The binder covered a mostly helical surface of the target, a PadR family transcriptional regulator from a Microthrixaceae bacterium. This surface combined a patch of tyrosine, methionine and proline side chains with polar loops, a pair of basic residues on nearby strands, and a helix toward the C terminus.

The target sequence, which may be one domain of the full protein, was: MTQEEPGAPRRGAGRRGPGGHGGGRGGGPRRGGGRGRRGGARRGDARLAALTLLAEEPMHGYQIMNELADRTNGVWQPSPGSIYPILQQLTDEGLVACEKSEGRKVFSLTSDGEQAVAELQSDTPVWEQFIGTGDRVDLRTEVGSLAAAAKQVGMIGTTEQAAKAAEVIVEARKRLYQLLAE

The starting design was a minibinder of 73 residues: PSEEEIKRLQEEQLRALIERIRRRRRRRGEDDREGEFEIEFLEDLLADLAAMPYEEFMDANPYYYAYLLELQQ

Co-folded model of the target and the binder:
């Protein structure tokens, strides 16, 4: 049933999952169990999202990532490790083509890809499931960006810059608590 | 530091990350398909960073630090 054709990848006798003991990165206890929206998108969702975006216009791979993040207000931030393999798979399936334009790979739908998008039963883009029901601001993206910026200052900043960054973060935390007390 | 200096430091960081991934790929050979995709992504970011002022780059790439943090893990 998963019979290998010439040139196809090996069936992957290793598809029994990554390592047994130790669990690798996917099983680590330091991740909060994957309940966050960042890890909530299914593989099929990313595939449909890429096709839908490319139906609007050709894009680089990182533009697809940025568009998904922008359209979901940061709730869905796909990684290169998720998007680029999907683009490769869609290319291998003949639904997407890749051409270099000005030294960068630009992805676009083939005729088969356009037909696949036209056959979708829903007019609602798949990423809309990740947008909140109201105008509620999602603070998770902002907190993540702040954490990354703080890490950058700590890694390449001077001792004095790191101390000032700590003061900024402490003051921000105090002001947030003040908002709740108003 | 000036915006130009911050931009240069970011370019150096991106290039260092690319080189780290290239070293990993040389050790692992063709088993590191993820590294190939990561390098492609980082080279696209370098092209944008080189093409515009740093403030415009950050406005166009609001998730930049989050992506870097993920790749450094």
């Amino acid at each position: 049933m998963t019979q290998e054709e010439p040139g196809a990848p090996r069936r992957g006798a290793g598809r029994r999952g990554p390592g047994g003991h130790g669990g690798g990165r996917g099983g680590g206890p330091r991740r909060g169990g994957g309940r966050g929206r960042r890890g909530g998108a299914r593989r099929g969702d990313a595939r449909l999202a890429a096709l839908t975006l490319l139906a609007e216009e050709p894009m680089h791979g990182y533009q697809i990532m940025n568009e998904l993040a922008d359209r979901t207000n940061g709730v869905w931030q796909p990684s290169p490790g998720s998007i680029y393999p999907i683009l490769q798979q869609l290319t291998d399936e003949g639904l997407v083509a890749c051409e270099k334009s000005e030294g960068r790979k630009v992805f676009s739908l083939t005729s088969d890809g356009e037909q696949a998008v036209a056959e979708l039963q829903s007019d609602t883009p798949v990423w809309e499931q990740f947008i909140g029901t109201g105008d509620r601001v999602d603070l998770r993206t902002e907190v993540g960006s702040l954490a990354a910026a703080a890490k950058q200052v700590g890694m390449i900043g001077t001792t004095e810059q790191a101390a000032k960054a700590a003061e900024v973060i402490v003051e921000a935390r105090k002001r947030l608590y003040q908002l709740l007390a108003e | 530091p000036s915006e130009e200096e911050i931009k240069r430091l970011q370019e150096e960081q991106l290039r260092a990350l690319i080189e780290r991934i290239r070293r990993r790929r040389r050790r692992r050979g063709e088993d590191d398909r993820e590294g190939e995709f990561e390098i492609e992504f980082l080279e696209d970011l370098l092209a944008d960073l080189a093409a515009m002022p740093y403030e415009e780059f950050m406005d166009a790439n609001p998730y930049y630090y989050a992506y870097l943090l993920e790749l450094q893990q």

Every complex described here was predicted, and every effect on binding was computed from those models rather than measured.

At the start, the binder's second helix laid Phe37, Glu40, Phe41, Asp44, Ala47 and Asp48 across the target, around its Tyr62 and Tyr84. The binder's fourth helix presented Tyr63, Tyr65 and Tyr67 to the neighboring surface, while the first helix reached the target's Gln152 and Ile156. Each variant was one mutation of the binder, made on and compared with the baseline, meaning the best design up to that point.

Phe41Trp scored below the baseline. The original phenylalanine, on the second helix, packed against the target's Tyr62, Met65, Pro80 and Tyr84, a largely nonpolar group well suited to an aromatic ring. The tryptophan variant could not be placed on the target with confidence, so its contacts were unknown. The larger indole may have been a poor fit for that space.

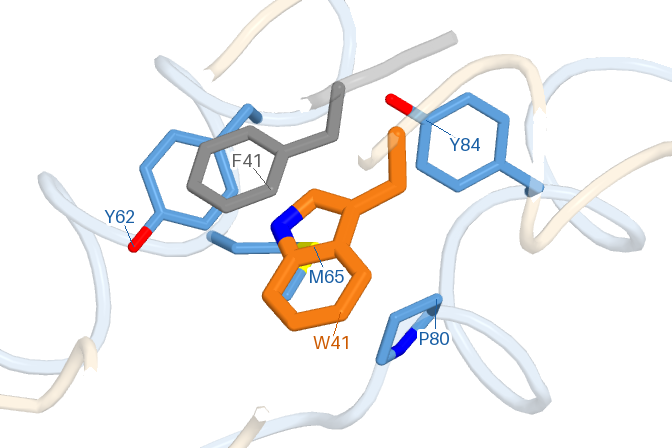
Phe41Trp is shown with the target's Tyr62, Met65, Pro80 and Tyr84; in the close-ups the old side chain is gray, the new one orange and target residues blue. Only one of the repeated predictions is pictured each time, with dashes for its possible hydrogen bonds; a bond that most other predictions lack is treated as absent in the text.

With Ala60Asp, predicted binding was essentially unchanged. The alanine, on the binder's third helix, only grazed the target's Asn66. The aspartate formed a backbone hydrogen bond with that residue, but the pose shifted and the binder's Phe37 lost contact with the target's Gln88. A backbone bond needs no particular side chain, and the added charge brought no evident benefit, so alanine stayed.

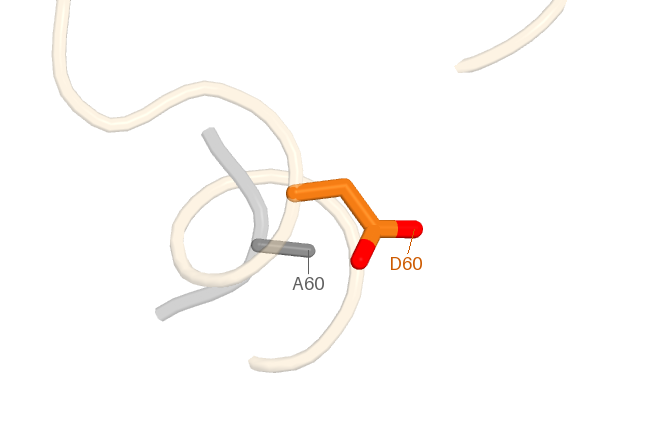
Ala60Asp is shown with no target residue near enough to be drawn.

Arg33Val also scored about level with the baseline. This arginine on the second helix had only a marginal contact with the target's Gln88, and the valine had no consistent partner. Although the pose moved, losing the long, positively charged side chain made little difference, which suggested that the position lay outside the working interface.

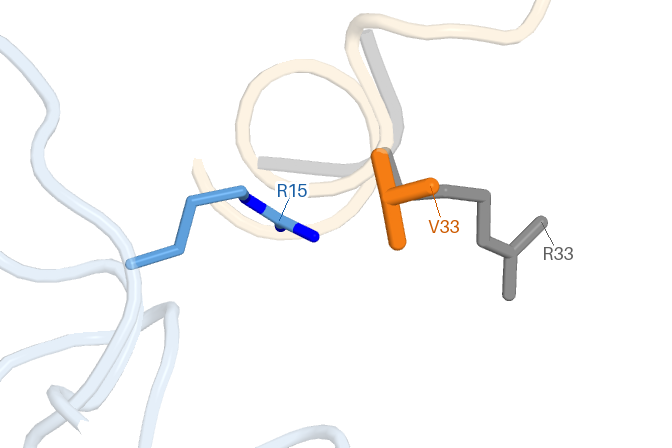
Arg33Val is shown with the target's Arg15, the old binder overlaid on the new pose.

Phe37Leu was computed to be strongly unfavorable. One turn further along the same helix, the phenylalanine rested on the target's Tyr84, Pro85 and Gln88. With leucine there was no reliable model of the complex from which to read contacts. Leucine is hydrophobic too, but it lacks the broad, flat face that packs well against tyrosine and proline rings, and that shape was probably what this patch required.

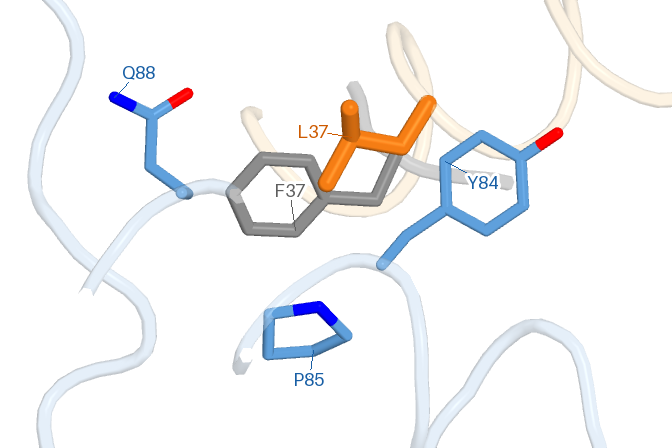
Phe37Leu is shown with the target's Tyr84, Pro85 and Gln88.

Gln72Leu left computed binding about where it had been. Near the end of the binder's fourth helix, the glutamine made no lasting contact with the target. The leucine just brushed the target's Lys151 in a shifted pose, apparently burying too little nonpolar surface to matter. The starting design remained the baseline.

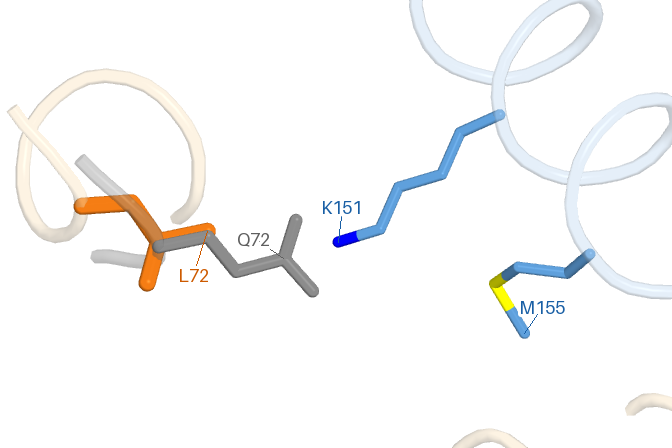
Gln72Leu is shown with the target's Lys151 and Met155.

With Asp48Val, the modelled interaction got stronger. The aspartate, on the second helix, had packed against the target's Tyr62, hydrogen bonded to it and formed a salt bridge with the target's Arg104. Valine gave up both polar interactions and, in a shifted pose, only lightly touched the target's His60, Tyr62 and Arg104. These contacts alone did not explain the gain. One possibility is that the cost of stripping water from a carboxylate beside the tyrosine ring outweighed the bonds it made; another is that the shifted pose suited the rest of the interface. Asp48Val was carried forward into the baseline.

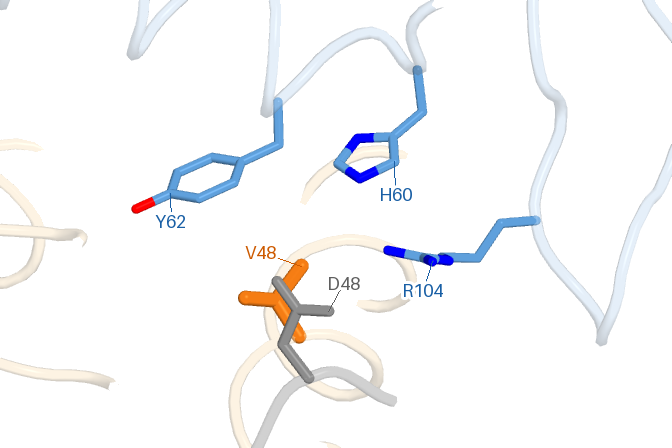
Asp48Val is shown with the target's His60, Tyr62 and Arg104.

Asn61Gln reduced predicted binding. In the new baseline, this asparagine in the loop before the binder's fourth helix packed on the target's Tyr62 and hydrogen bonded to it. The glutamine instead bonded to the target's Gln152, and the binder adopted a different pose. Both side chains carry the same amide, so the extra methylene probably put it out of register with the tyrosine.

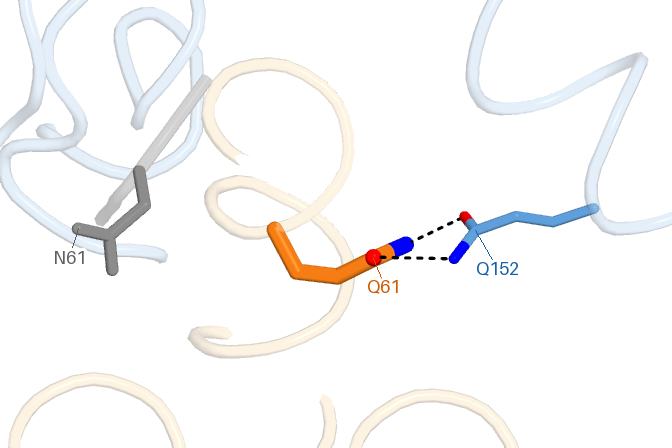
Asn61Gln is shown with the target's Gln152, the old binder overlaid on the new pose.

Computed binding went down with Tyr64Arg. The tyrosine, on the fourth helix, had made only slight contact with the target's Tyr62, whereas the arginine packed on the target's Thr141. As the pose shifted, the binder's Val48 and Pro62 gained packing on the target's Tyr62, and the binder's Tyr65 reached the target's Met65. However, the binder's Asn61 lost both its hydrogen bond and its packing with that target tyrosine, and its Phe37 lost the target's Gln88. The new contacts seemed not to repay the ones they displaced.

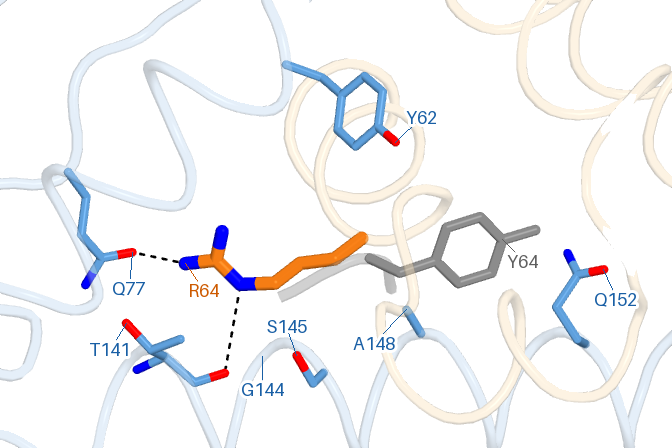
Tyr64Arg is shown with the target's Tyr62, Gln77, Thr141, Gly144, Ser145, Ala148 and Gln152.

Tyr67Trp scored far above the baseline. The tyrosine on the binder's fourth helix had packed on the target's Tyr62 and Met65. Tryptophan kept both, extended to the target's Ala69, Gln77 and Pro80, and hydrogen bonded to the backbone of its Pro78. The binder's Asp44 and Val48 also gained packing on the target's Tyr62. The indole appeared to fill space that tyrosine had left open, while its ring NH offered a donor for a backbone carbonyl. The baseline now carried both Asp48Val and Tyr67Trp.

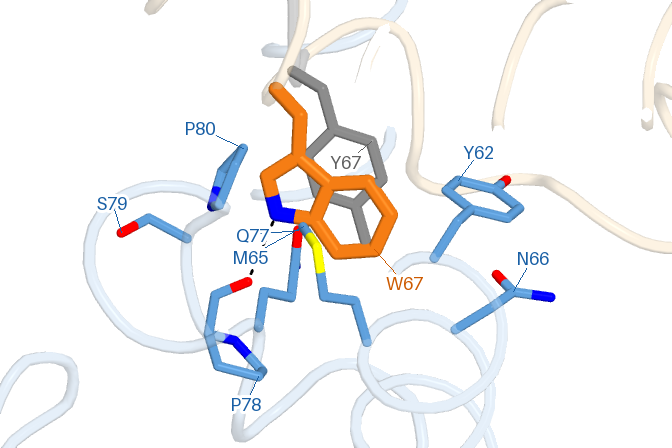
Tyr67Trp is shown with the target's Tyr62, Met65, Asn66, Gln77, Pro78, Ser79 and Pro80.

Asp44Glu made the modelled interaction much weaker. The aspartate, on the second helix, packed on the target's His60 and Tyr62 and hydrogen bonded to its Tyr84. Glutamate kept the Tyr84 bond and the Tyr62 packing, traded His60 for Arg104, and added a bond to the Tyr62 backbone. Elsewhere, the binder's Asn61 lost its hydrogen bond to the target's Tyr62, and the binder's Trp67 lost the target's Tyr62 and Ala69 while picking up Asn66. Since the charge was the same, the likely fault was length, with the longer side chain disturbing the arrangement around the target tyrosine.

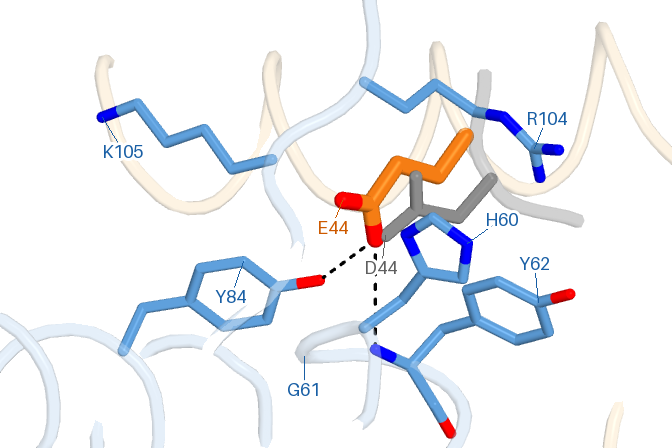
Asp44Glu is shown with the target's His60, Gly61, Tyr62, Tyr84, Arg104 and Lys105.

Predicted binding was sharply reduced by Phe41Leu. Leucine touched the same target residues as phenylalanine, namely Tyr62, Met65, Pro80 and Tyr84, but the pose shifted. The binder's Asp44 lost its hydrogen bond to the target's Tyr84 and its packing on His60, and the binder's Phe37 lost the target's Gln88. New contacts from the binder's Asp44, Tyr65 and Trp67 to the target's Arg104, Ala149 and Asn66, respectively, did not compensate. The smaller, branched side chain probably filled the site less well and let the helix settle differently.

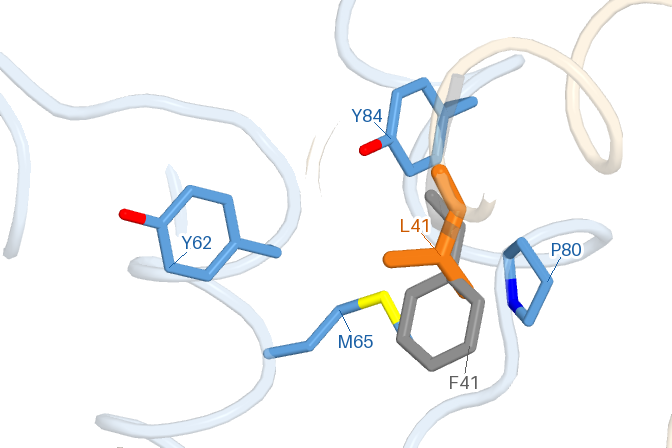
Phe41Leu is shown with the target's Tyr62, Met65, Pro80 and Tyr84.

Phe41Tyr scored far below the baseline. It too retained the phenylalanine's target partners, and the binder's Trp67 even gained packing on the target's Pro78 and Ser79. However, the binder's Asp44 lost the target's His60, and the binder's Asn61 lost its bond and packing with the target's Tyr62. The added hydroxyl showed no hydrogen bond to the target and may have crowded a nonpolar site. Taken with tryptophan and leucine, this pointed to a pocket closely matched to phenylalanine in size, shape and polarity.

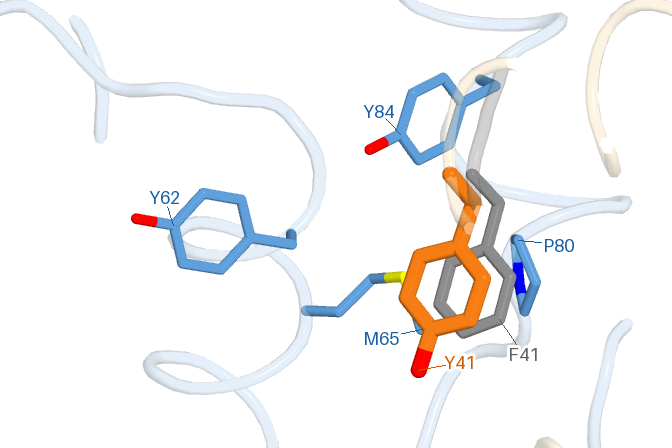
Phe41Tyr is shown with the target's Tyr62, Met65, Pro80 and Tyr84, the old binder overlaid on the new pose.

Glu36Asp was computed to be roughly neutral. Neither acid at this position on the binder's second helix held a steady contact with the target. A difference of one methylene, so costly at binder position 44, presumably mattered little where the side chain had no partner. Glutamate was retained.

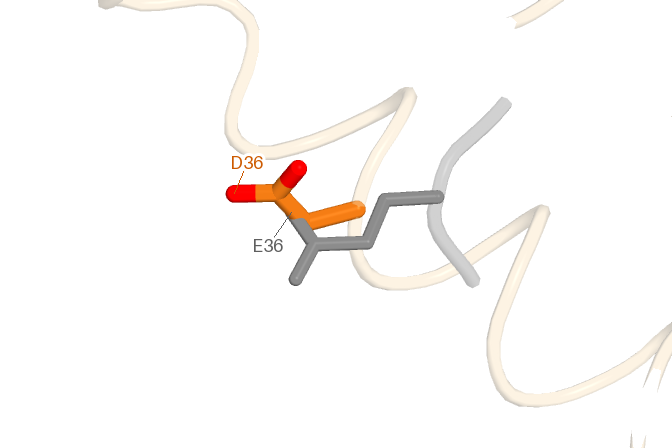
Glu36Asp is shown with no target residue close enough to appear.

After Tyr65Ser, the modelled interaction was about as strong as before. The tyrosine on the binder's fourth helix had packed on the target's Ala148 and Gln152, while the serine touched Ser145 instead. That a whole aromatic ring could be removed at no clear cost suggested that its contact with the target's C-terminal region contributed little. With nothing gained, the baseline kept tyrosine.

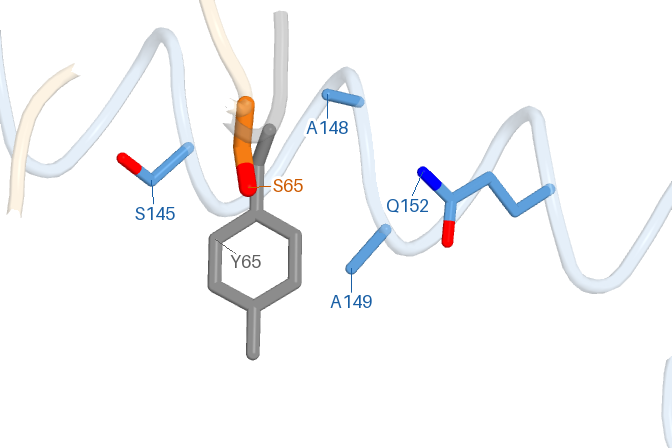
Tyr65Ser is shown with the target's Ser145, Ala148, Ala149 and Gln152.

Computed binding went down steeply with Tyr63Arg. This fourth-helix tyrosine lay against the target's Ala69, Asp70, Gly74 and Gln77 and hydrogen bonded to the Gly74 backbone. Arginine kept Ala69, bonded to Asn66 and formed a salt bridge with Asp70, but gave up Gly74 and Gln77. The pose shifted, and the binder's Trp67 exchanged the target's Ala69 for Asn66. The binder's Asp44 also lost the target's His60, and its Asn61 lost the bond to the target's Tyr62. A flexible charged chain seemed a poor substitute for a rigid ring whose hydroxyl was anchored to the target loop.

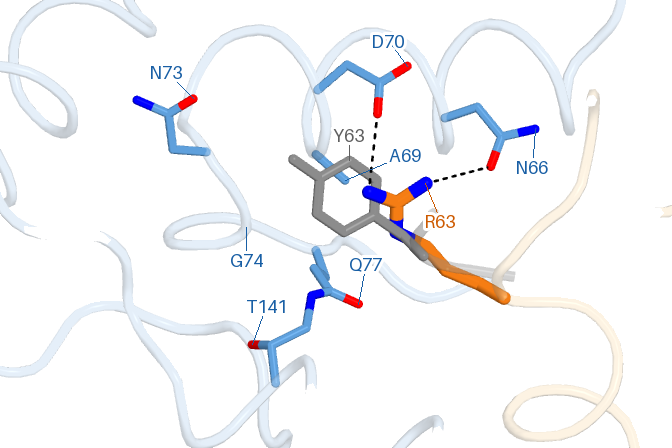
Tyr63Arg is shown with the target's Asn66, Ala69, Asp70, Asn73, Gly74, Gln77 and Thr141.

Leu45Gly was computed to be highly unfavorable. The leucine, on the second helix, packed on the target's Tyr62. Glycine made no stable contact, and the binder's Trp67 also lost the target's Gln77. Besides removing nonpolar cover from the tyrosine, glycine may have destabilized the helix that presented Phe37, Phe41 and Asp44. This variant could not separate the two effects.

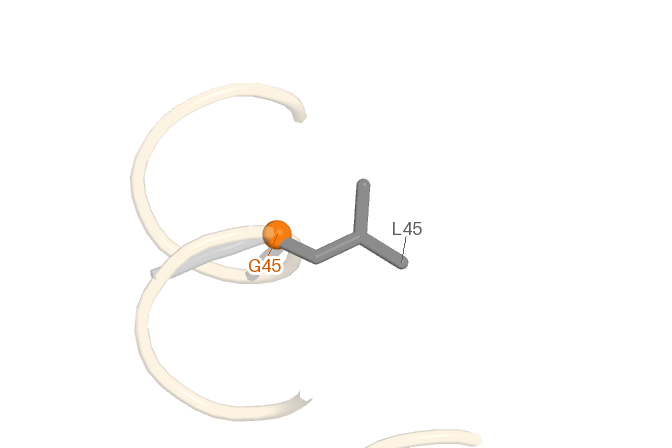
Leu45Gly is shown with the old binder overlaid on the new pose and no target residue within drawing range.

The best design overall was therefore Asp48Val + Tyr67Trp, which scored far above the starting design and had a confidently predicted interface.

Its sequence was: PSEEEIKRLQEEQLRALIERIRRRRRRRGEDDREGEFEIEFLEDLLAVLAAMPYEEFMDANPYYYAWLLELQQ

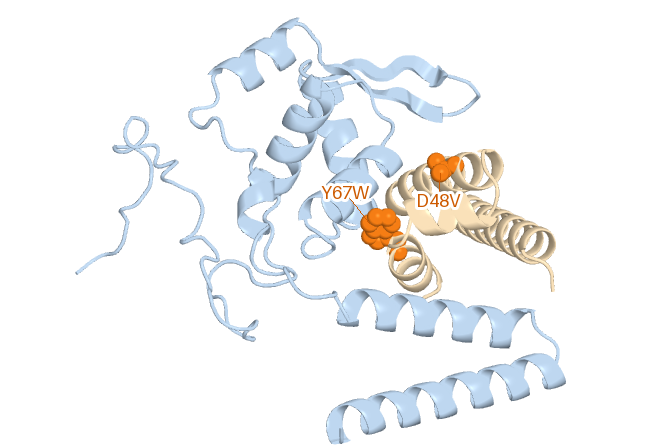
The whole final complex is shown with the target in pale blue, the binder in pale orange and the side chains changed from the start, Val48 and Trp67, as orange spheres.

The predictions favored a binder that closed around the target's Tyr62 and covered the adjoining Met65, Pro80, Tyr84 and Pro85 with well-fitted aromatic rings. On the binder, that meant phenylalanine at positions 37 and 41, tyrosine at 63 to reach the target's Gly74 backbone, and tryptophan at 67 to pack broadly and bond to the target's Pro78 backbone. Around the target's Tyr62, the models preferred short polar side chains at binder positions 44 and 61, aspartate and asparagine respectively, with leucine at 45 and valine rather than aspartate at 48. Binder positions 33, 36, 60, 65 and 72 tolerated the one substitution tried at each, without benefit.

The predictions argued against changing the binder's Phe41 to leucine, tyrosine or tryptophan, replacing the ring at 37 with leucine, lengthening the side chains at 44 or 61, placing arginine at 63 or 64, and putting glycine at 45. Salt bridges were a poor guide, since computed binding rose when one was removed at binder position 48 and fell when one was added at 63. What the models favored most consistently was a close fit that left the contacts around the target's Tyr62 intact.